Substitutions in a minibinder against serine acetyltransferase

The target is serine acetyltransferase from Bacteroides caccae.

Target sequence: MKLNIDIPLNVCGYGLRIRHLSGGGGILLNARKIGNYCSFNSGVLLGNKDDNSKKPILGERVSFGPSAKAFGDIVIEDDVFVAPGAIVTKSVSKSQIVGGIPAKLLKNK

Starting binder sequence: SLSAEEVIEEGEELVKENAGNLSEEHLEIAEIVIDFFKSNVSEDMSEEELEYLLSEIMDTLGRVFEQSKAEKAAQ

Backbone model:
């Protein structure tokens, strides 16, 4: 299976890192904005809710573990880590580690 | 060949079949996932792109169902 990576260049800051894709699945980053130094593993999906105007906004140094996903018009603030497999549907405050379905606070960094 | 409309209908039916077993919170997430799929599938997608998106959506729905079941069992 060929990996698919769809990254909108006009909304992503510099220092983007795509981590190990050996787990299969592609990466789709349909976001309104992605800050600098963000990191995404395989299977990550950032997507709209309802219509295409409702897309995530990511701050700086946000990291998504394998298969983690975020949907809707939400803000994921700086230095957040989204644990593997988590599904984020609500905004996340800076420097938090969130996980689960729906994603909830696991701990502060 | 796989049509986007047929896949959307299958996803919607799967959510409907599981709705009675989902918490309200997880049903809402399942509906968000379906709405994302509907918004992002188009006639212009290659078969490979459609298969990838479908695979991710169905896997995501499965995880939502499993999580809801696990939480009910823990309560």
């Amino acid at each position: 299976m060929k990996l698919n990576i769809d990254i909108p260049l006009n909304v992503c800051g510099y220092g983007l890192r795509i981590r190990h894709l050996s787990g299969g699945g592609g990466i789709l980053l349909n976001a309104r904005k992605i800050g600098n130094y963000c990191s995404f593993n395989s299977g990550v999906l950032l997507g709209n809710k309802d219509d295409n105007s409702k897309k995530p906004i990511l701050g700086e140094r946000v990291s998504f573990g394998p298969s983690a996903k975020a949907f809707g018009d939400i803000v994921i603030e700086d230095d957040v880590f989204v644990a593997p497999g988590a599904i984020v549907t609500k905004s996340v405050s800076k420097s938090q580690i969130v996980g689960g379905i729906p994603a909830k606070l696991l701990k502060n960094k | 060949s796989l049509s986007a409309e047929e896949v959307i209908e299958e996803g919607e039916e799967l959510v409907k079949e599981n709705a009675g077993n989902l918490s309200e919170e997880h049903l809402e997430i399942a509906e968000i996932v379906i709405d994302f799929f509907k918004s992002n599938v188009s006639e212009d997608m290659s078969e490979e792109e459609l298969e990838y998106l479908l695979s991710e959506i169905m896997d995501t729905l499965g995880r939502v169902f499993e999580q809801s079941k696990a939480e009910k069992a823990a309560q």

Every structure and outcome here is a computer prediction, with nothing measured in a lab.

Q: Binder Ile29, in helix 2, rests against the target's Ile87, Ile101 and Pro102. Is Ile29 to Trp predicted to bind better, worse or the same as the starting design?

A: Far worse. No reliable bound arrangement emerges, perhaps because tryptophan is too bulky for this hydrophobic patch.

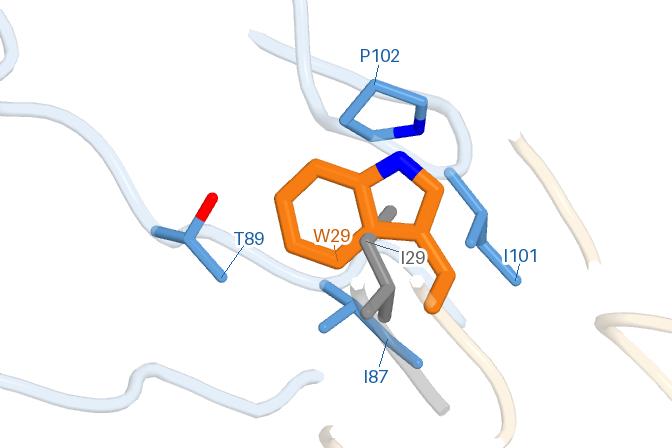
Ile29 to Trp, with the old side chain gray, the new one orange, and target Ile87, Ile101 and Pro102 blue. In every panel, a dashed line is a polar contact in that particular model; a bond that most other predictions lack is treated as absent in the text.

Q: Binder Phe36, in helix 2, lies against target Leu28, Leu45, Gly47 and Phe71. Is Phe36 to Leu expected to increase affinity?

A: No, little change is expected, and it is not kept. The binder shifts, setting leucine against target Lys49 and Phe71. New contacts from binder Phe37 and Ser39 may offset losses at Glu25 and His26.

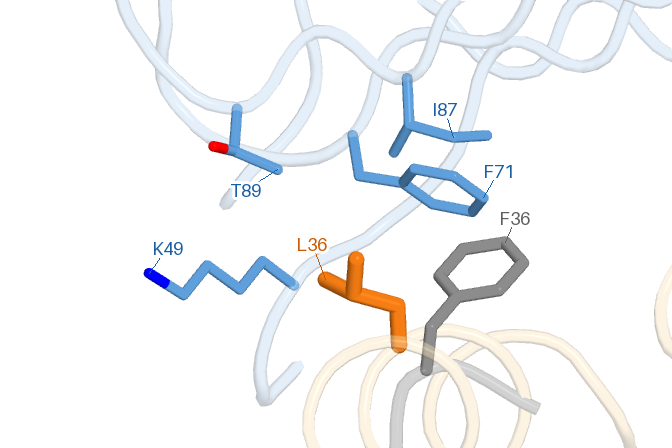
Phe36 to Leu near target Lys49 and Phe71, with the old binder overlaid on the new pose.

Q: Would Phe36 to Ile, replacing that same ring, make the binder hold on more firmly?

A: No, far less firmly, by prediction. The binder finds no convincing placement; isoleucine, branched near the backbone, may fit where the ring sat less readily than leucine.

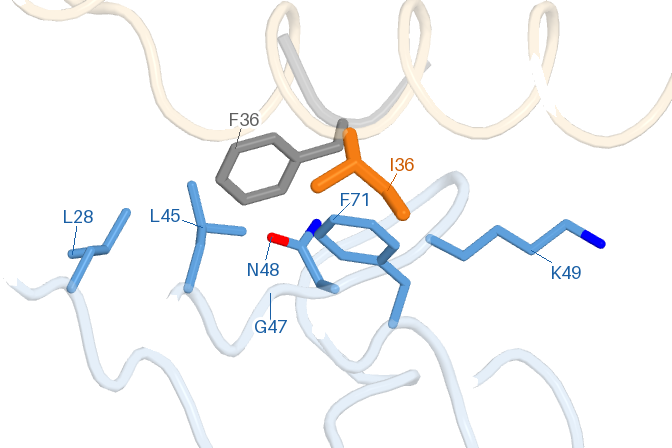
Phe36 to Ile near target Leu28, Leu45 and Phe71.

Q: Binder Glu48, in helix 3, has no lasting target contact. Does Glu48 to Gln raise predicted binding?

A: It doesn't; binding is about flat, and the starting design stays. Glutamine only grazes target Lys2, suggesting that this position contributes little.

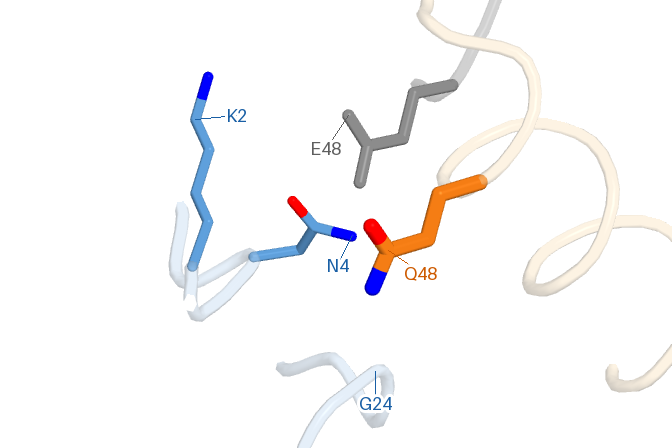
Glu48 to Gln near target Lys2 and Asn4.

Q: Binder Thr60, in helix 3, leans on target Lys69. Is Thr60 to Asp better, worse or the same for predicted binding?

A: Far worse. Aspartate keeps the contact and adds a salt bridge to Lys69, so the contacts don't explain the drop.

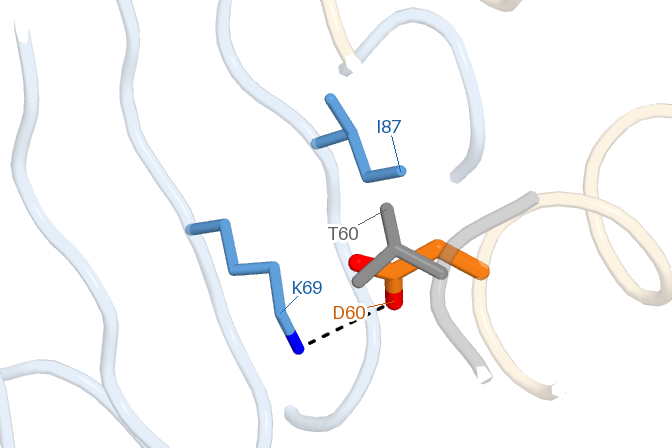
Thr60 to Asp near target Lys69 and Ile87.

Q: Binder Ser39, in helix 2, hydrogen-bonds to target Asn48. Is Ser39 to Asn expected to increase affinity?

A: Yes, an increase is expected, and this becomes the best design so far. Asparagine lies against Asn48 and hydrogen-bonds to the target's Asp50 backbone. Its longer reach may help, as may new contacts elsewhere: binder Asp44 and Met45 with target Arg19, and binder Glu48 with target Ser22.

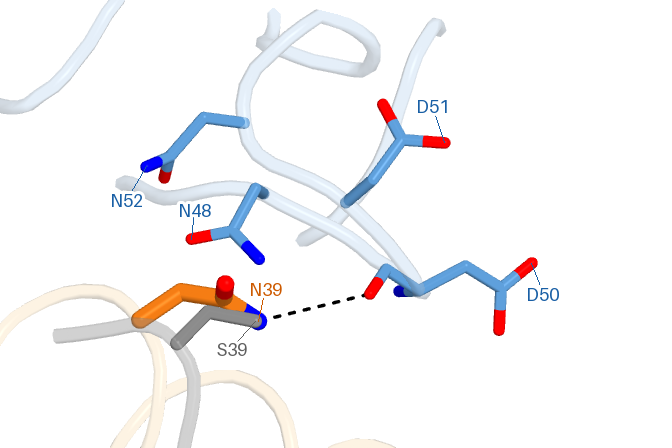
Ser39 to Asn near target Asn48 and Asp50.

Q: Binder Glu56, in helix 3, forms a salt bridge with target Lys69. With Asn39 carried forward, would Glu56 to Met give a firmer hold?

A: No, a weaker one is predicted. Methionine meets target Leu45, but that hydrophobic contact apparently cannot replace the charge pair.

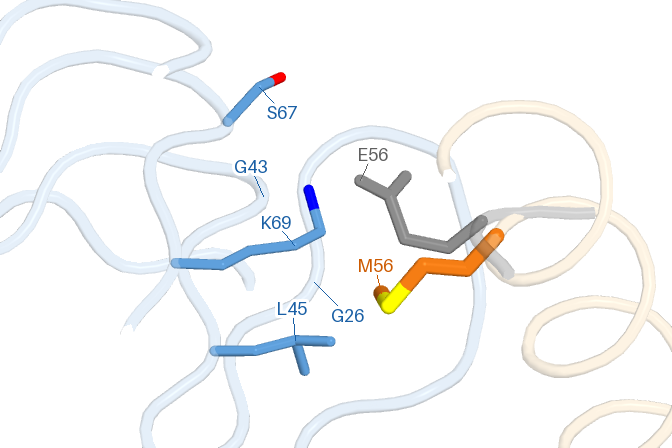
Glu56 to Met near target Leu45 and Lys69.

Q: Binder Tyr52, in helix 3, covers target Leu21, Gly25 and Gly26 and hydrogen-bonds to the Gly26 backbone. Does Tyr52 to Arg raise binding?

A: It doesn't; it lowers predicted binding. Arginine finds no stable partner. The glycines probably expose a flat surface that suits a ring better than a flexible, charged chain.

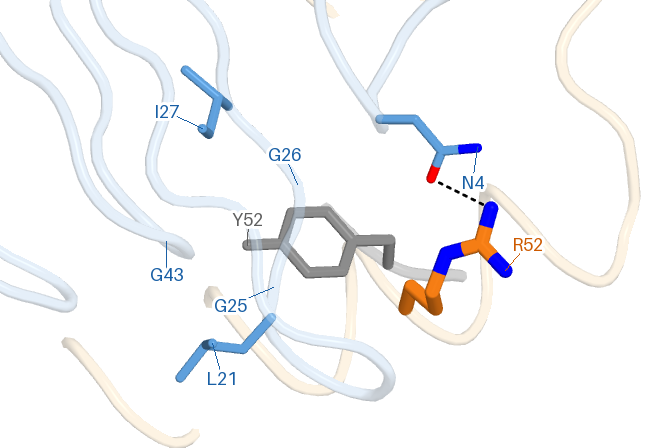
Tyr52 to Arg near target Leu21, Gly25 and Gly26.

Q: Returning to the binder glutamate paired with target Lys69, how does Glu56 to Pro compare with the best design so far?

A: Predicted binding is far worse. Like methionine, proline touches target Leu45 and loses the salt bridge, but it probably also distorts helix 3. Contacts with target Arg19 and Asn30 disappear too.

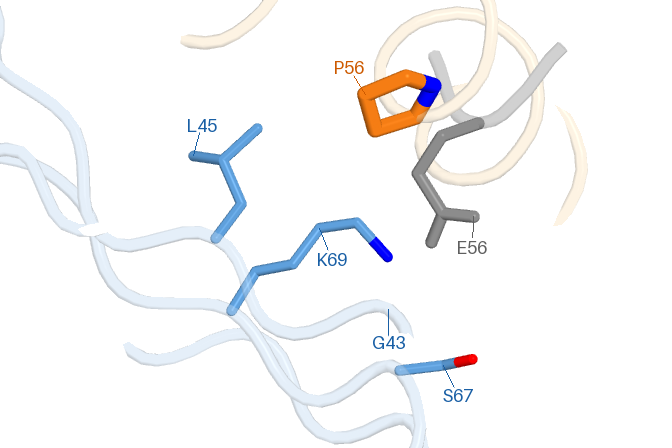
Glu56 to Pro near target Leu45 and Lys69.

Q: Binder Phe36 still sits against target Leu28, Leu45, Gly47 and Phe71. With Asn39 now in the binder, is Phe36 to Leu expected to increase affinity?

A: No; a large decrease is expected. Leucine again meets target Lys49 and Phe71, but contacts with target Ile87, Thr89 and Asn48 are lost without the earlier gains. Tolerance for leucine seems to depend on the surrounding sequence.

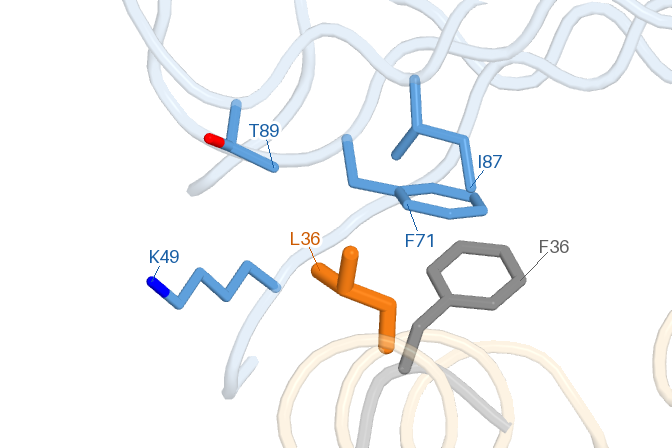
Phe36 to Leu near target Lys49 and Phe71, with the old binder superimposed on the new pose.

Q: Binder Ile32, in helix 2, nestles against target Lys49, Phe71 and Thr89. Would Ile32 to Lys tighten the hold?

A: No, the modelled hold is much looser. Lysine only brushes Thr89, probably giving up hydrophobic packing while bringing a positive charge near Lys49.

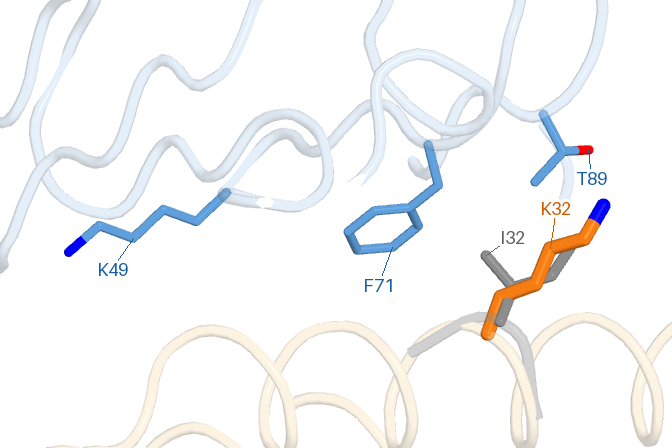
Ile32 to Lys near target Lys49, Phe71 and Thr89.

Q: Binder Val64, in helix 3, lightly contacts target Ile87 and Ile101. Does Val64 to Phe raise binding?

A: It doesn't; predicted binding falls sharply. No dependable complex emerges, suggesting that a light contact need not mean room for a ring.

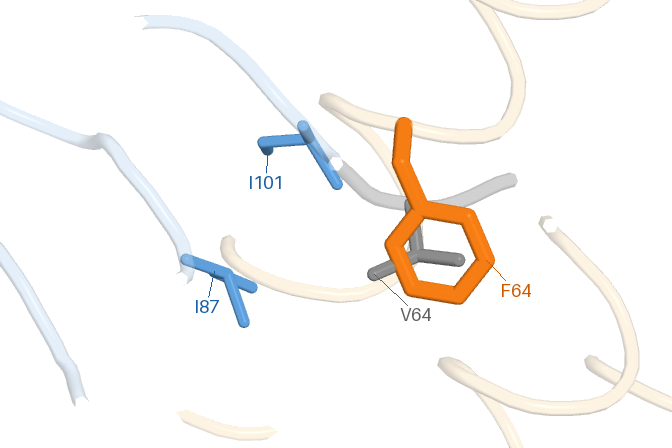
Val64 to Phe near target Ile87 and Ile101.

Q: Is Phe36 to Glu, replacing the binder's ring against target Leu28, Leu45, Gly47 and Phe71, better, worse or the same?

A: Far worse for predicted binding. Of those partners, glutamate keeps only Phe71, and its charge is probably costly to bury on this hydrophobic surface.

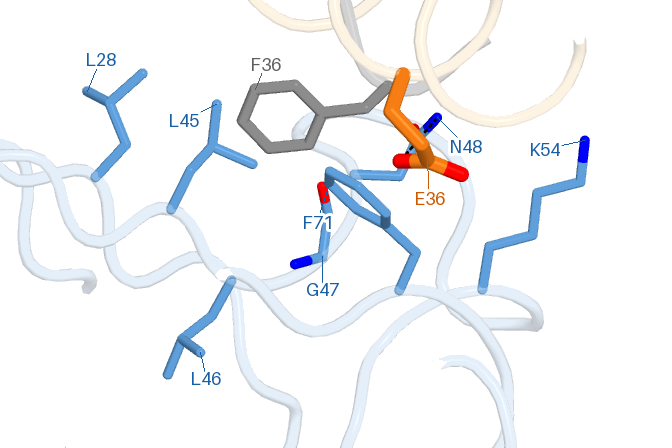
Phe36 to Glu near target Leu28, Leu45 and Phe71.

Q: Binder Arg63, in helix 3, sits near target Lys69, which is also positive. Is Arg63 to Leu expected to increase affinity?

A: No; a large decrease is expected. Leucine removes the like charge but just skims target Ile101, and contacts elsewhere with target Arg19 and Ser22 are lost. The local contacts leave the size of the drop unexplained.

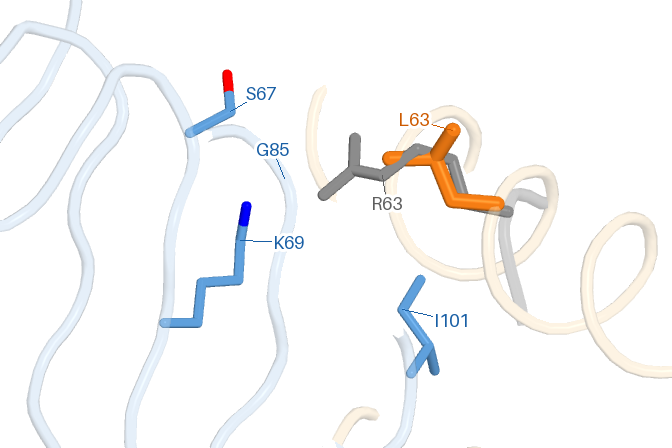
Arg63 to Leu near target Lys69 and Ile101.

Q: Binder Asn39 touches target Asn48 and hydrogen-bonds to the Asp50 backbone. Would Asn39 to Glu make the binder hold on more firmly?

A: No, about as firmly as before in the prediction, so Asn39 stays. Glutamate loses the hydrogen bond and lies against target Asn48 and the like-charged Asp51. Packing against Asn48 may matter more than that bond.

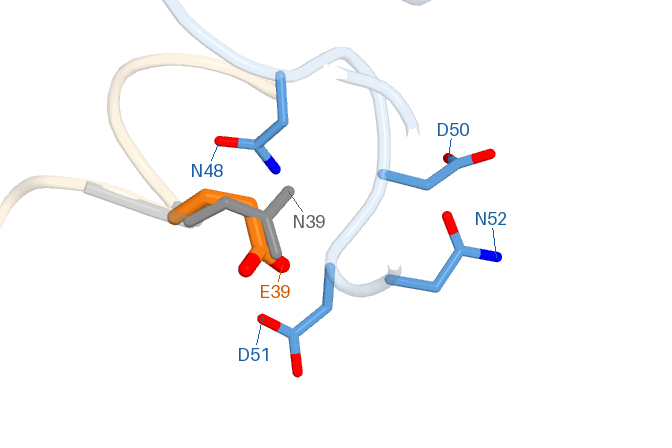
Asn39 to Glu near target Asn48, Asp50 and Asp51.

Q: Does Arg63 to Tyr, replacing the binder's positive charge beside target Lys69, raise binding?

A: It doesn't; it greatly lowers predicted binding, leaving no trustworthy bound structure. Since leucine also fares badly, arginine's long, flexible, polar side chain may be worth any repulsion.

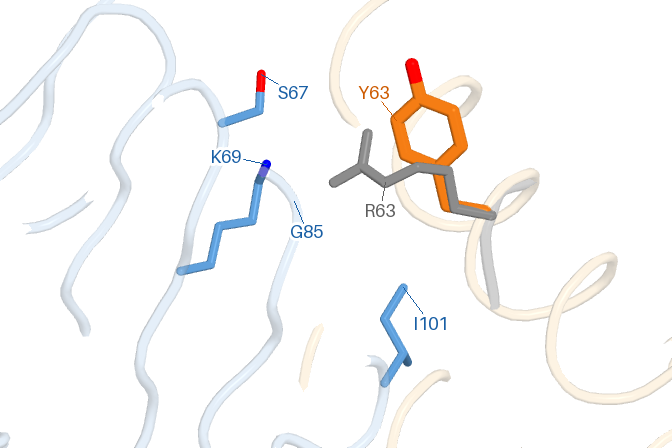
Arg63 to Tyr near target Lys69, Gly85 and Ile101.

Q: Binder Met45, in the loop between helices 2 and 3, rests on target Arg19. Is Met45 to Asp predicted to bind better, worse or the same?

A: Better, and it joins Asn39 in the best design so far. Aspartate takes over the Arg19 salt bridge from binder Asp44, and the binder's Asn40 backbone also bonds to Arg19. This anchoring seems to outweigh hydrogen bonds lost at target Asn48 and Asp50.

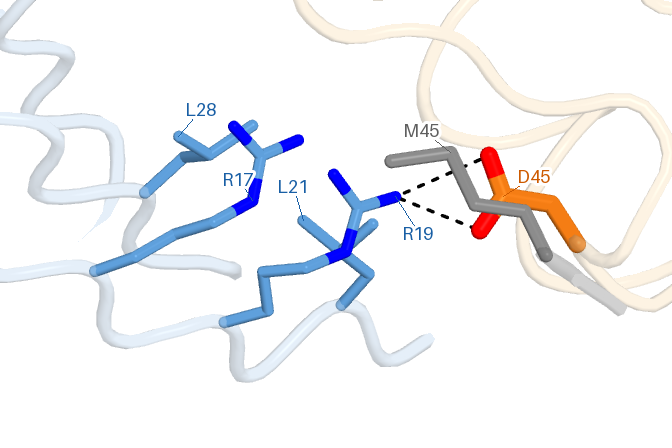
Met45 to Asp near target Arg17 and Arg19.

Q: Binder Tyr52 still covers target Leu21, Gly25 and Gly26. With Asp45 in the binder, is Tyr52 to Arg expected to increase affinity?

A: No; a large decrease is expected. Arginine only grazes target Asn4 and Gly26, and binder Asp45 loses its bridge to target Arg19. The tyrosine probably helps seat this end of the binder.

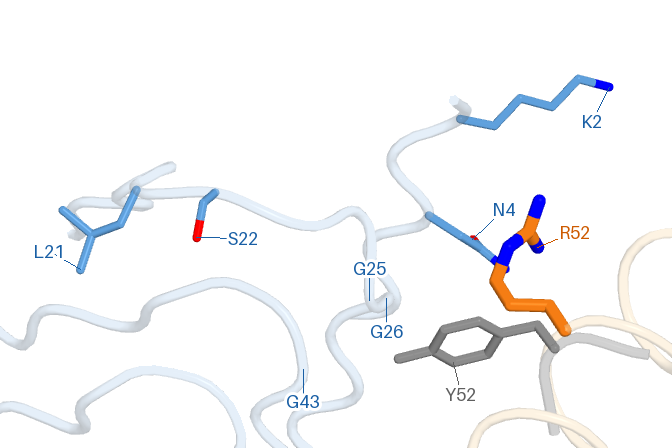
Tyr52 to Arg near target Asn4, Leu21 and Gly26.

The best design overall carries Ser39 to Asn and Met45 to Asp. It is predicted to bind far better than the starting design, with a confidently modelled interface.

Final binder sequence: SLSAEEVIEEGEELVKENAGNLSEEHLEIAEIVIDFFKNNVSEDDSEEELEYLLSEIMDTLGRVFEQSKAEKAAQ

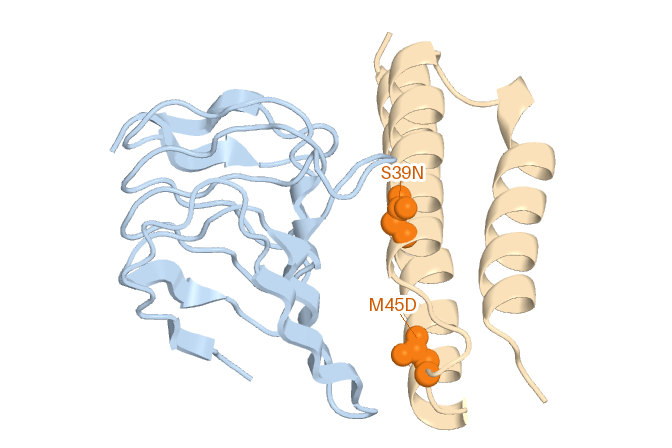
The final complex, with the target pale blue, the binder pale orange, and the substituted Asn39 and Asp45 side chains as orange spheres.

Q: What does this target want from a binder?

A: Along binder helix 2, the predictions favor well-fitted hydrophobic side chains: Ile29 against target Ile101 and Pro102, Ile32 against target Lys49 and Phe71, and the Phe36 ring across target Leu28, Leu45 and Phe71. At binder position 39 they favor a polar side chain long enough to lie against target Asn48, and at loop position 45 an aspartate facing target Arg19.

Along binder helix 3, they favor Tyr52 over target Gly25 and Gly26, Glu56 paired with target Lys69, and keeping Thr60, Val64 and Arg63, which in the final design hydrogen-bonds to the target's Gly85 backbone. They disfavor large rings at binder positions 29, 63 and 64, lysine at 32, giving up the ring at 36 or 52, methionine or proline at 56, aspartate at 60 and leucine at 63.